Mutational study of a minibinder against a PrcB C-terminal domain-containing protein

The target was a PrcB C-terminal domain-containing protein from Rubrobacteraceae, with this sequence: MVRARPILLLFLLSACSATGPSGPSEGGPPDAPEPRELGVEKISSGAPGQGPQRPRVVLAPSAEALSGELGAKIPGSGRGTYLVAYSGEKPTGGYSVNVTGARVEGDRVTVRFSLKGPPSDAIVTQALTYPYALAMLRDLELRGKEFTFVSGDGGKLDWPVRRVEG

The starting design was an 80-residue minibinder, with this sequence: DLLEYFLRFIRRLLPYFNKEILRWARRVYKAMFKKGKKKVIAIVDVKNKSGEYETLKIDFYLDYIGDKPTVTAIVEEINQ

A model of the two together, with the target as the first chain:
């Protein structure tokens, strides 16, 4: 006998399983702009059966500009920098990429990603997947900024960047 | 039979059902009913009704009432 109990629960995993650098750099000269955390609006994410084979990030000044670049309508109307991150081809289901935060210091922007794979004992779809995350960095002007991408453990990600001009 | 009943249960649980999901479901069935696992963690990537992709984590529990198997599924959407 089989009983179905569909319970759909949205997980907001806010547990800090990995920390970036635990402290700021030593104090520098007093004229450096102070770092500021950016609001991150998560728009969409998933692991479809098609997508970019290699990791990459696309940055755009608006939802319209990103829509034009991707050839698909991107929801969103807020002011900021729009970002889609692709973690590349994965051998199975159960992999994900998520934007967990971003900060700006002068002209330097650091975007933090969480990259997760399936638990070792999970039964996953045996098909190639292409995880992505779409987000907006609130009130960030794209022009003139240099982007650095880091994983949850603080490791730098050398993912190619495509910048869409508005 | 029991496999066919389990596959119909999966069909009701997911927004669609294709060959990859069928193979995945047969592996879950094998783990529970052939290998005797009382709990199986399974993850499937699907496209919902609005055309958006989502990842579902499904915890399957196998219990018996007498000699009759009972399968319970707890479904969670994994988003960030």
């Amino acid at each position: 006998m089989v009983r179905a109990r569909p319970i759909l629960l949205l997980f907001l995993l806010s547990a800090c399983s990995a920390t970036g650098p635990s402290g700021p750099s030593e104090g520098g000269p007093p004229d450096a702009p102070e770092p500021r955390e950016l609001g991150v609006e998560k728009i969409s994410s998933g692991a479809p059966g098609q997508g970019p084979q290699r990791p990459r990030v696309v940055l755009a000044p608006s939802a319209e500009a990103l829509s034009g670049e991707l050839g698909a309508k991107i929801p969103g109307s807020g002011r900021g920098t729009y970002l889609v991150a692709y973690s590349g081809e994965k051998p199975t289901g159960g992999y994900s990429v998520n934007v967990t935060g971003a900060r700006v210091e002068g002209d330097r922007v650091t975007v933090r990603f969480s990259l997760k794979g399936p638990p070792s004992d999970a039964i996953v779809t045996q098909a190639l997947t292409y995880p992505y995350a779409l987000a907006m960095l609130r009130d960030l002007e794209l022009r003139g900024k240099e982007f650095t991408f880091v994983s949850g453990d603080g490791g730098k990600l050398d993912w190619p960047v495509r910048r869409v001009e508005g | 039979d029991l496999l066919e009943y389990f596959l119909r249960f999966i069909r009701r649980l997911l927004p669609y059902f294709n060959k990859e999901i069928l193979r995945w479901a047969r592996r879950v069935y094998k783990a529970m009913f052939k290998k005797g696992k009382k709990k199986v963690i399974a993850i499937v990537d699907v496209k919902n009704k609005s055309g958006e992709y989502e990842t579902l984590k499904i915890d399957f529990y196998l219990d018996y009432i007498g000699d009759k198997p009972t399968v319970t599924a707890i479904v969670e959407e994994i988003n960030q």

The site centred on a loop of the target running through A122, I123, V124 and Q126. In the starting model, the binder's first strand lay alongside this loop, with I41 and I43 hydrogen-bonded, backbone to backbone, to the target's I123. Binder residues W24, R27 and V28, from the second helix, and V40, from the first strand, gathered around the same isoleucine. Further contacts reached the target's S45, P48, N98 and N-terminal segment.

All structures and changes in binding described here were computed, and none was measured in the laboratory. Each mutant carried one mutation in the binder and was compared with the parent sequence, meaning the best design up to that point.

(1) The main point about Y53D was that it was predicted to strengthen the interaction with the target greatly. On the binder's second strand, Y53 had rested against the target's P48. The aspartate instead lay against the target's Y132 and formed a hydrogen bond with it. Elsewhere, binder D45 came into contact with target A47, and binder N79 settled against target S45, bonding to it through its own backbone. A carboxylate is a good acceptor for a tyrosine hydroxyl, and the shorter side chain may also have let the neighbouring surfaces approach each other. This mutant became the parent sequence.

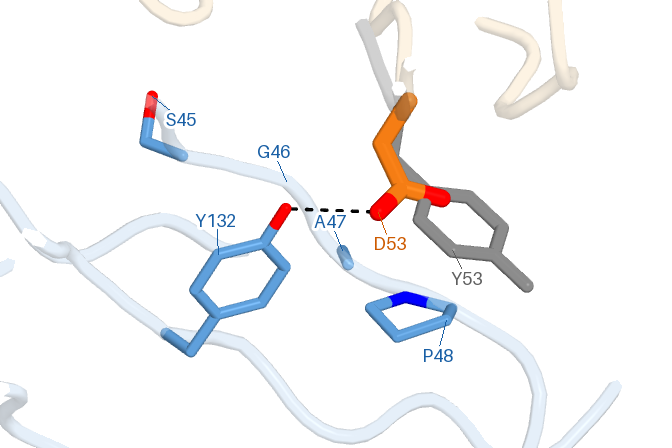
Y53D near target residues S45, G46, A47, P48 and Y132, with the old side chain in gray, the new one in orange and the target's residues in blue. Each close-up shows one of several predicted models, with close polar atoms joined by dashes; a bond that most other predictions lack is treated as absent in the text.

(2) In the presence of V44M, modelled binding appeared sharply diminished. Position 44, on the first strand, only grazed the target's T125, whether it held valine or methionine. The binder nevertheless shifted on the target, and its I43 lost contact with target A122. Valine branches at the β-carbon and is well suited to a strand, so the longer, more flexible methionine may have unsettled the segment that paired with the target loop. The mutation was discarded.

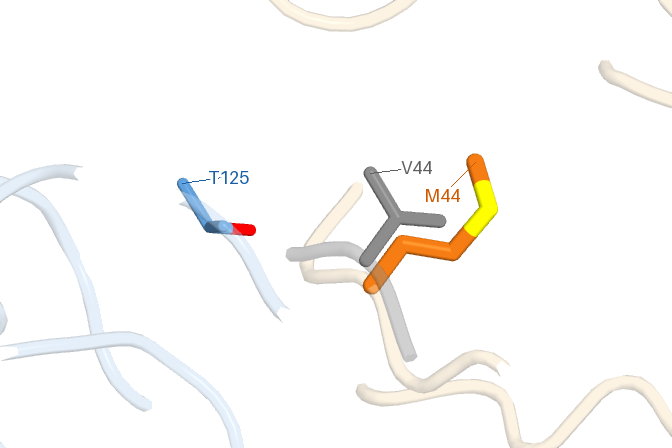
V44M beside the target's T125.

(3) Mutant D45Y was classified by the prediction as strongly affinity-reducing. In the parent sequence, D45 of the first strand lay against the target's A47. With tyrosine there, the binder could not be placed on the target with confidence, so no new contacts could be assigned. A plausible reading was that the aromatic ring needed more room than this part of the interface offered, although the loss of the negative charge may also have mattered. Aspartate was retained.

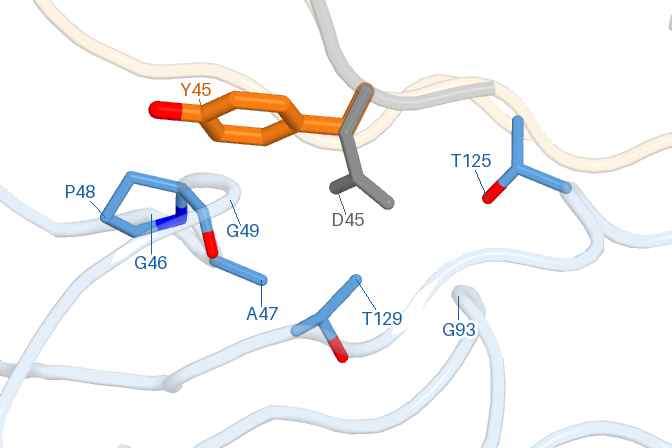
D45Y with surrounding target residues, including G46, A47, P48, T125 and T129.

(4) With V71I, affinity for the target was expected to stay about where it was. On the third strand, V71 had touched the target's V2 and shared a backbone hydrogen bond with its R3, whereas isoleucine made no consistent contact. That these interactions could disappear at so little predicted cost suggested that the extreme N-terminus of the target contributed little. The parent sequence was unchanged.

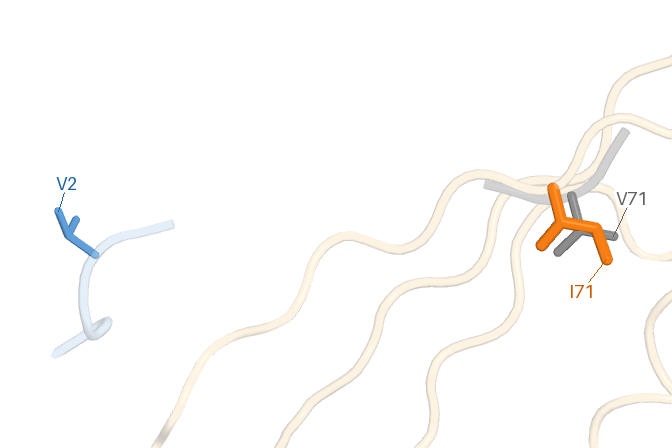
V71I beside the target's V2.

(5) The predicted outcome of A42K was a large loss of binding. A42 made only glancing contact with the target's I123, but it sat between the two first-strand residues that hydrogen-bonded to that residue's backbone. The lysine mutant gave no reliable arrangement of the complex. A long, charged side chain was probably hard to accommodate so close to the hydrophobic centre of the site, where a methyl group had sufficed. The mutation was not kept.

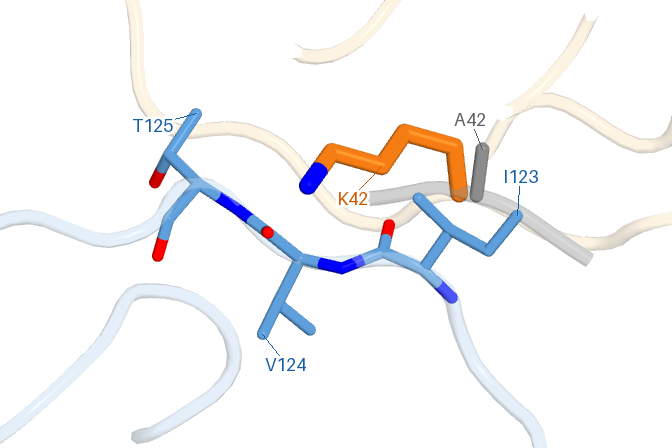
A42K laid onto the parent's pose, with target residues I123, V124 and T125.

(6) For V75W, the conclusion was that predicted binding deteriorated. V75, on the third strand, had brushed the target's R5, P6 and I7, and the much larger tryptophan found no lasting contact there. Two interactions appeared elsewhere, binder I43 against target P118 and a hydrogen bond from binder N79 to target S45, but they did not compensate. So little had been lost directly that the contacts left the decline largely unexplained. Valine was retained.

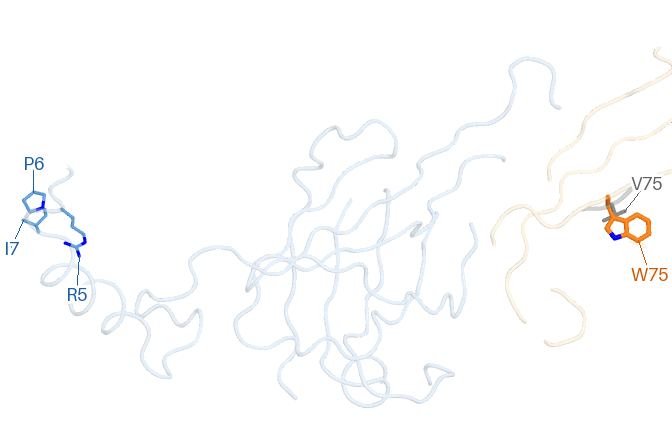
V75W near target residues R5, P6 and I7.

(7) The notable feature of R27H was a marked weakening of the computed interaction. From the second helix, R27 had lain against the target's I123 and Q126 while donating a hydrogen bond to the backbone of V124. Histidine scarcely reached I123 and Q126 and did not make the bond, and binder D45 also lost its contact with target A47. Arginine offers a long aliphatic stem for packing and a polar tip for bonding, and the short imidazole side chain apparently could replace neither. The parent sequence stood.

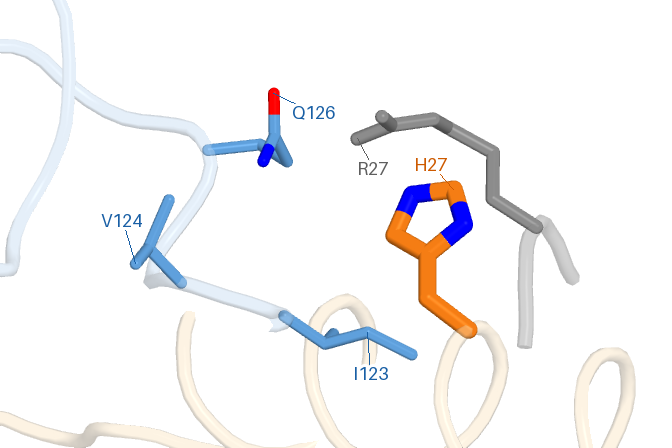
R27H with target residues I123, V124 and Q126.

(8) With I41T present, binding appeared enhanced in the model. I41, on the first strand, had pressed against the target's A122 and formed a backbone hydrogen bond with its I123. Threonine kept the bond and gave up the A122 contact, while the binder shifted and its A42 came to rest firmly against target I123. Threonine preserves the β-branching that favours a strand but is smaller and more polar, which may have allowed a closer fit along the loop. The mutation was carried forward, making Y53D/I41T the parent sequence.

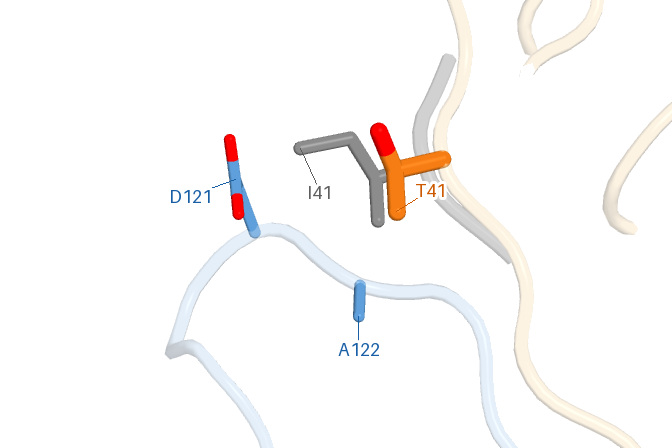
I41T beside target residues D121 and A122.

(9) The computed classification of L22E was affinity-neutral. Position 22 lay on the second helix, and neither leucine nor glutamate made a persistent contact with the target. The binder's placement changed, but with no evident consequence. Glutamate is readily accepted in helices, and away from the interface the added charge seemed to matter little. The mutation was not adopted.

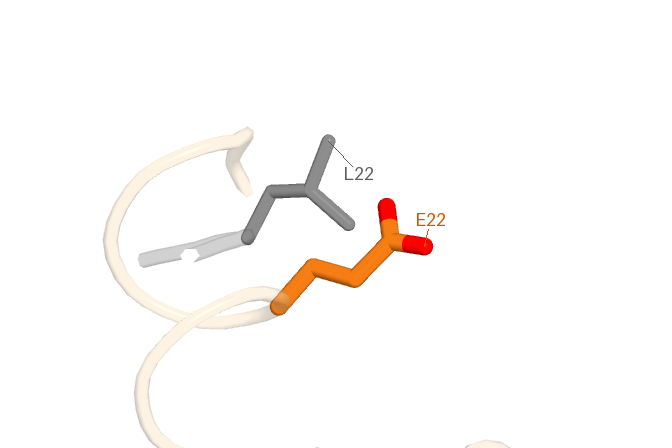
L22E, with no target residue close enough to be drawn.

(10) In the event of V75L, affinity was predicted to fall steeply. In the current parent sequence, V75 had no stable contact with the target, yet replacing it with leucine left the complex without a dependable pose. Lost contacts could not account for this. Both leucine and the earlier tryptophan were larger than valine and lacked its β-branch, so the position may have served the shape or packing of the binder's own third strand. Valine again remained.

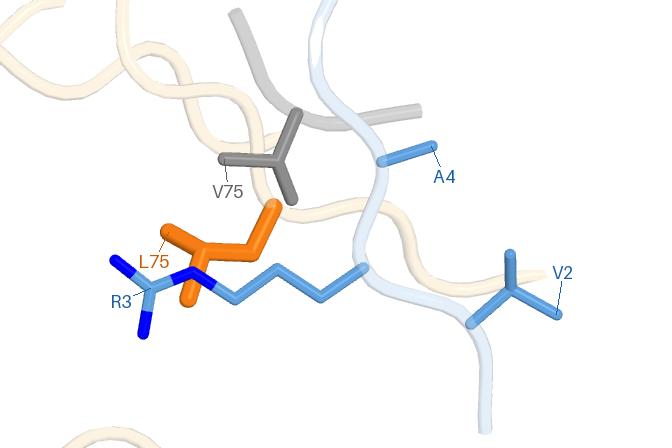
V75L laid onto the parent's pose, with target residues V2, R3 and A4.

(11) The outcome of D67G was no real change in predicted binding. This residue sat in a loop of the binder and did not engage the target steadily in either form. Although the pose moved, the loop appeared to tolerate both the loss of a charge and the extra backbone freedom of glycine. The parent sequence was left as it was.

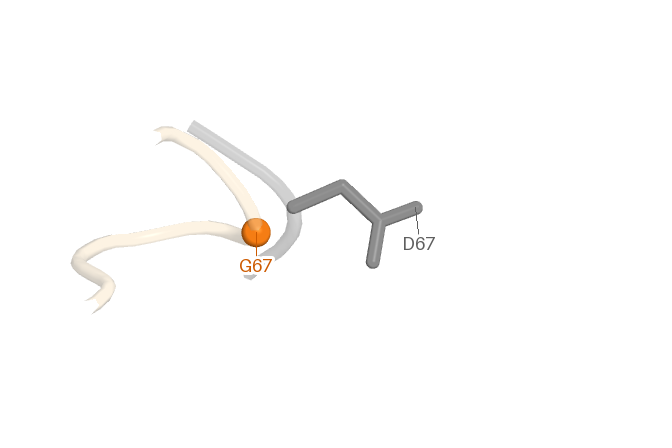
D67G, which has no target residue near enough to show.

(12) The finding for L14I was that modelled binding declined. Position 14, in another binder loop, made no regular contact with the target before or after the mutation. The binder shifted, however, and its N79 lost a hydrogen bond to the backbone of target S45. Leucine and isoleucine differ only in where they branch, so a small change in internal packing may have been transmitted to the interface, though the contacts did not show how. Leucine was kept.

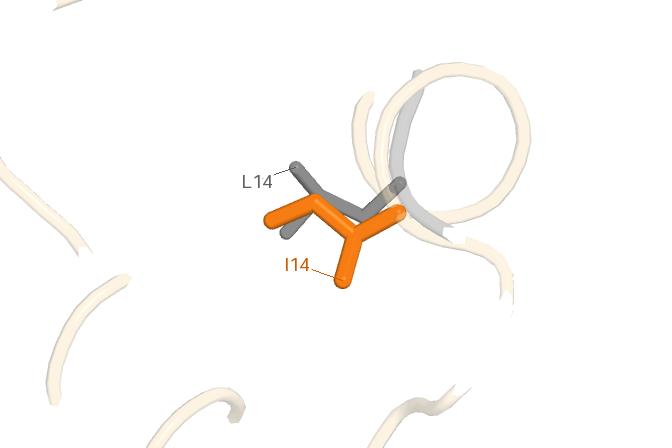
L14I, with the parent binder laid onto the mutant's pose and no target residue within drawing range.

(13) The essential point about T41L was that it weakened the predicted interaction. Leucine preserved the backbone hydrogen bond to the target's I123 and added contacts with its P119 and A122. The pose shifted, however, and three other contacts were lost: binder W24 with target T125, binder A42 with target I123, and binder D45 with target A47. Both isoleucine and leucine at this position had touched A122, and both fared worse than threonine. The inference was that a bulky hydrophobic group here gained local contact at the expense of the wider fit. Threonine stayed.

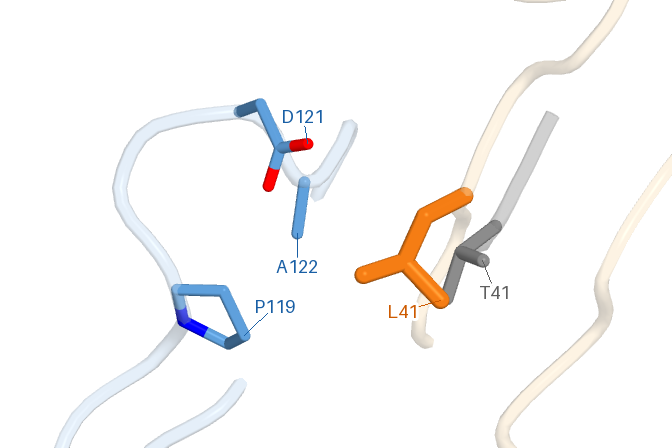
T41L with target residues P119, D121 and A122.

(14) In the presence of D53G, computed binding appeared greatly diminished. Glycine removed the second-strand side chain that had lain against the target's Y132 and hydrogen-bonded to it, and no trustworthy pose was obtained. Aspartate had now outperformed both a much larger residue and a smaller one, which argued that its benefit went beyond relieving the bulk of tyrosine. The polar contact probably mattered in itself, although glycine may also have destabilised the strand. D53 was retained.

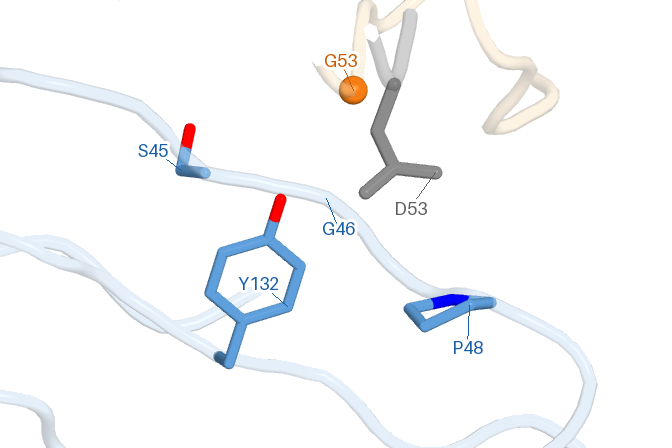
D53G laid onto the parent's pose, with target residues S45, G46, P48 and Y132.

(15) Mutant A42V fell into the strongly affinity-reducing class, according to the prediction. In the parent sequence, A42 of the first strand was seated directly against the target's I123. With valine, the position of the binder became uncertain. Valine is uncharged and favours strands, yet it fared badly as lysine had, so size was the likelier common cause. There seemed to be room for a methyl group and little else, and alanine was kept.

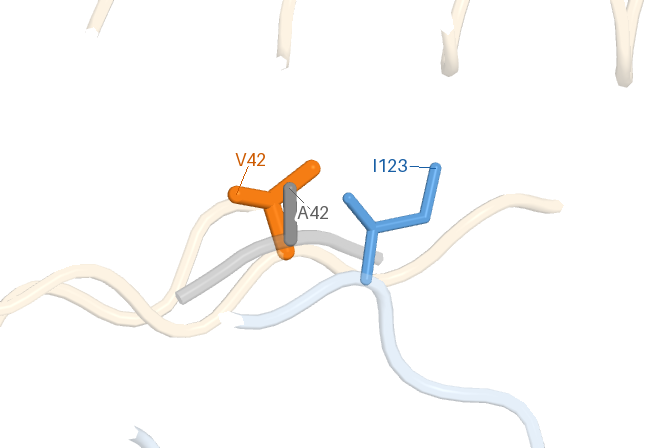
A42V beside the target's I123.

(16) With N79K, affinity for the target was expected to decrease substantially. Near the binder's C-terminus, N79 had lain against the target's S45 and made two hydrogen bonds, one through its own backbone and one to the backbone of the serine. Lysine maintained none of these interactions. The binder shifted, and a new contact between its Q80 and target N98 did not make up the difference. The short amide of asparagine can both donate and accept hydrogen bonds, and a long side chain that only donates was presumably a poor substitute. The mutation was discarded.

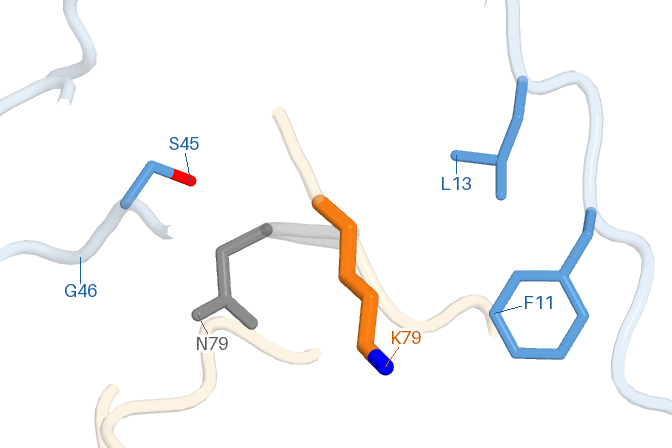
N79K with target residues F11, L13, S45 and G46.

The best design overall was Y53D/I41T, which had a confidently modelled interface and was predicted to bind far better than the starting design. Its sequence was: DLLEYFLRFIRRLLPYFNKEILRWARRVYKAMFKKGKKKVTAIVDVKNKSGEDETLKIDFYLDYIGDKPTVTAIVEEINQ

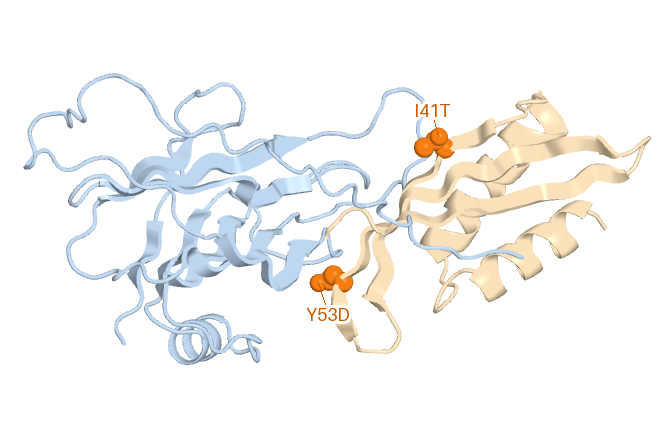
The final complex, with the target in pale blue, the binder in pale orange and the side chains that differ from the start as orange spheres.

Taken together, the predictions favoured a binder that enclosed the target's I123. Binder positions 41 and 43 paired with its backbone, while W24, V28 and V40, which were never varied, supplied hydrophobic surfaces around it. Position 27 was best served by arginine, long enough to lie along I123 and Q126 and bond to the backbone of V124. The first strand called for compact side chains: threonine at 41, alanine at 42 and valine at 44.

Beyond that loop, the models favoured short polar residues, with binder D53 at target Y132, binder D45 at target A47 and binder N79 at target S45. In the final model, binder E76 also touched target P6 and binder E77 formed a salt bridge with target R5, though neither was tested. The changes to avoid were added bulk at binder positions 41, 42, 44 and 45, a shorter side chain at 27, and loss of the hydrogen-bonding groups at 53 and 79. Binder L14 and V75 were also best left alone, since even conservative replacements lowered predicted binding at these positions with little or no target contact.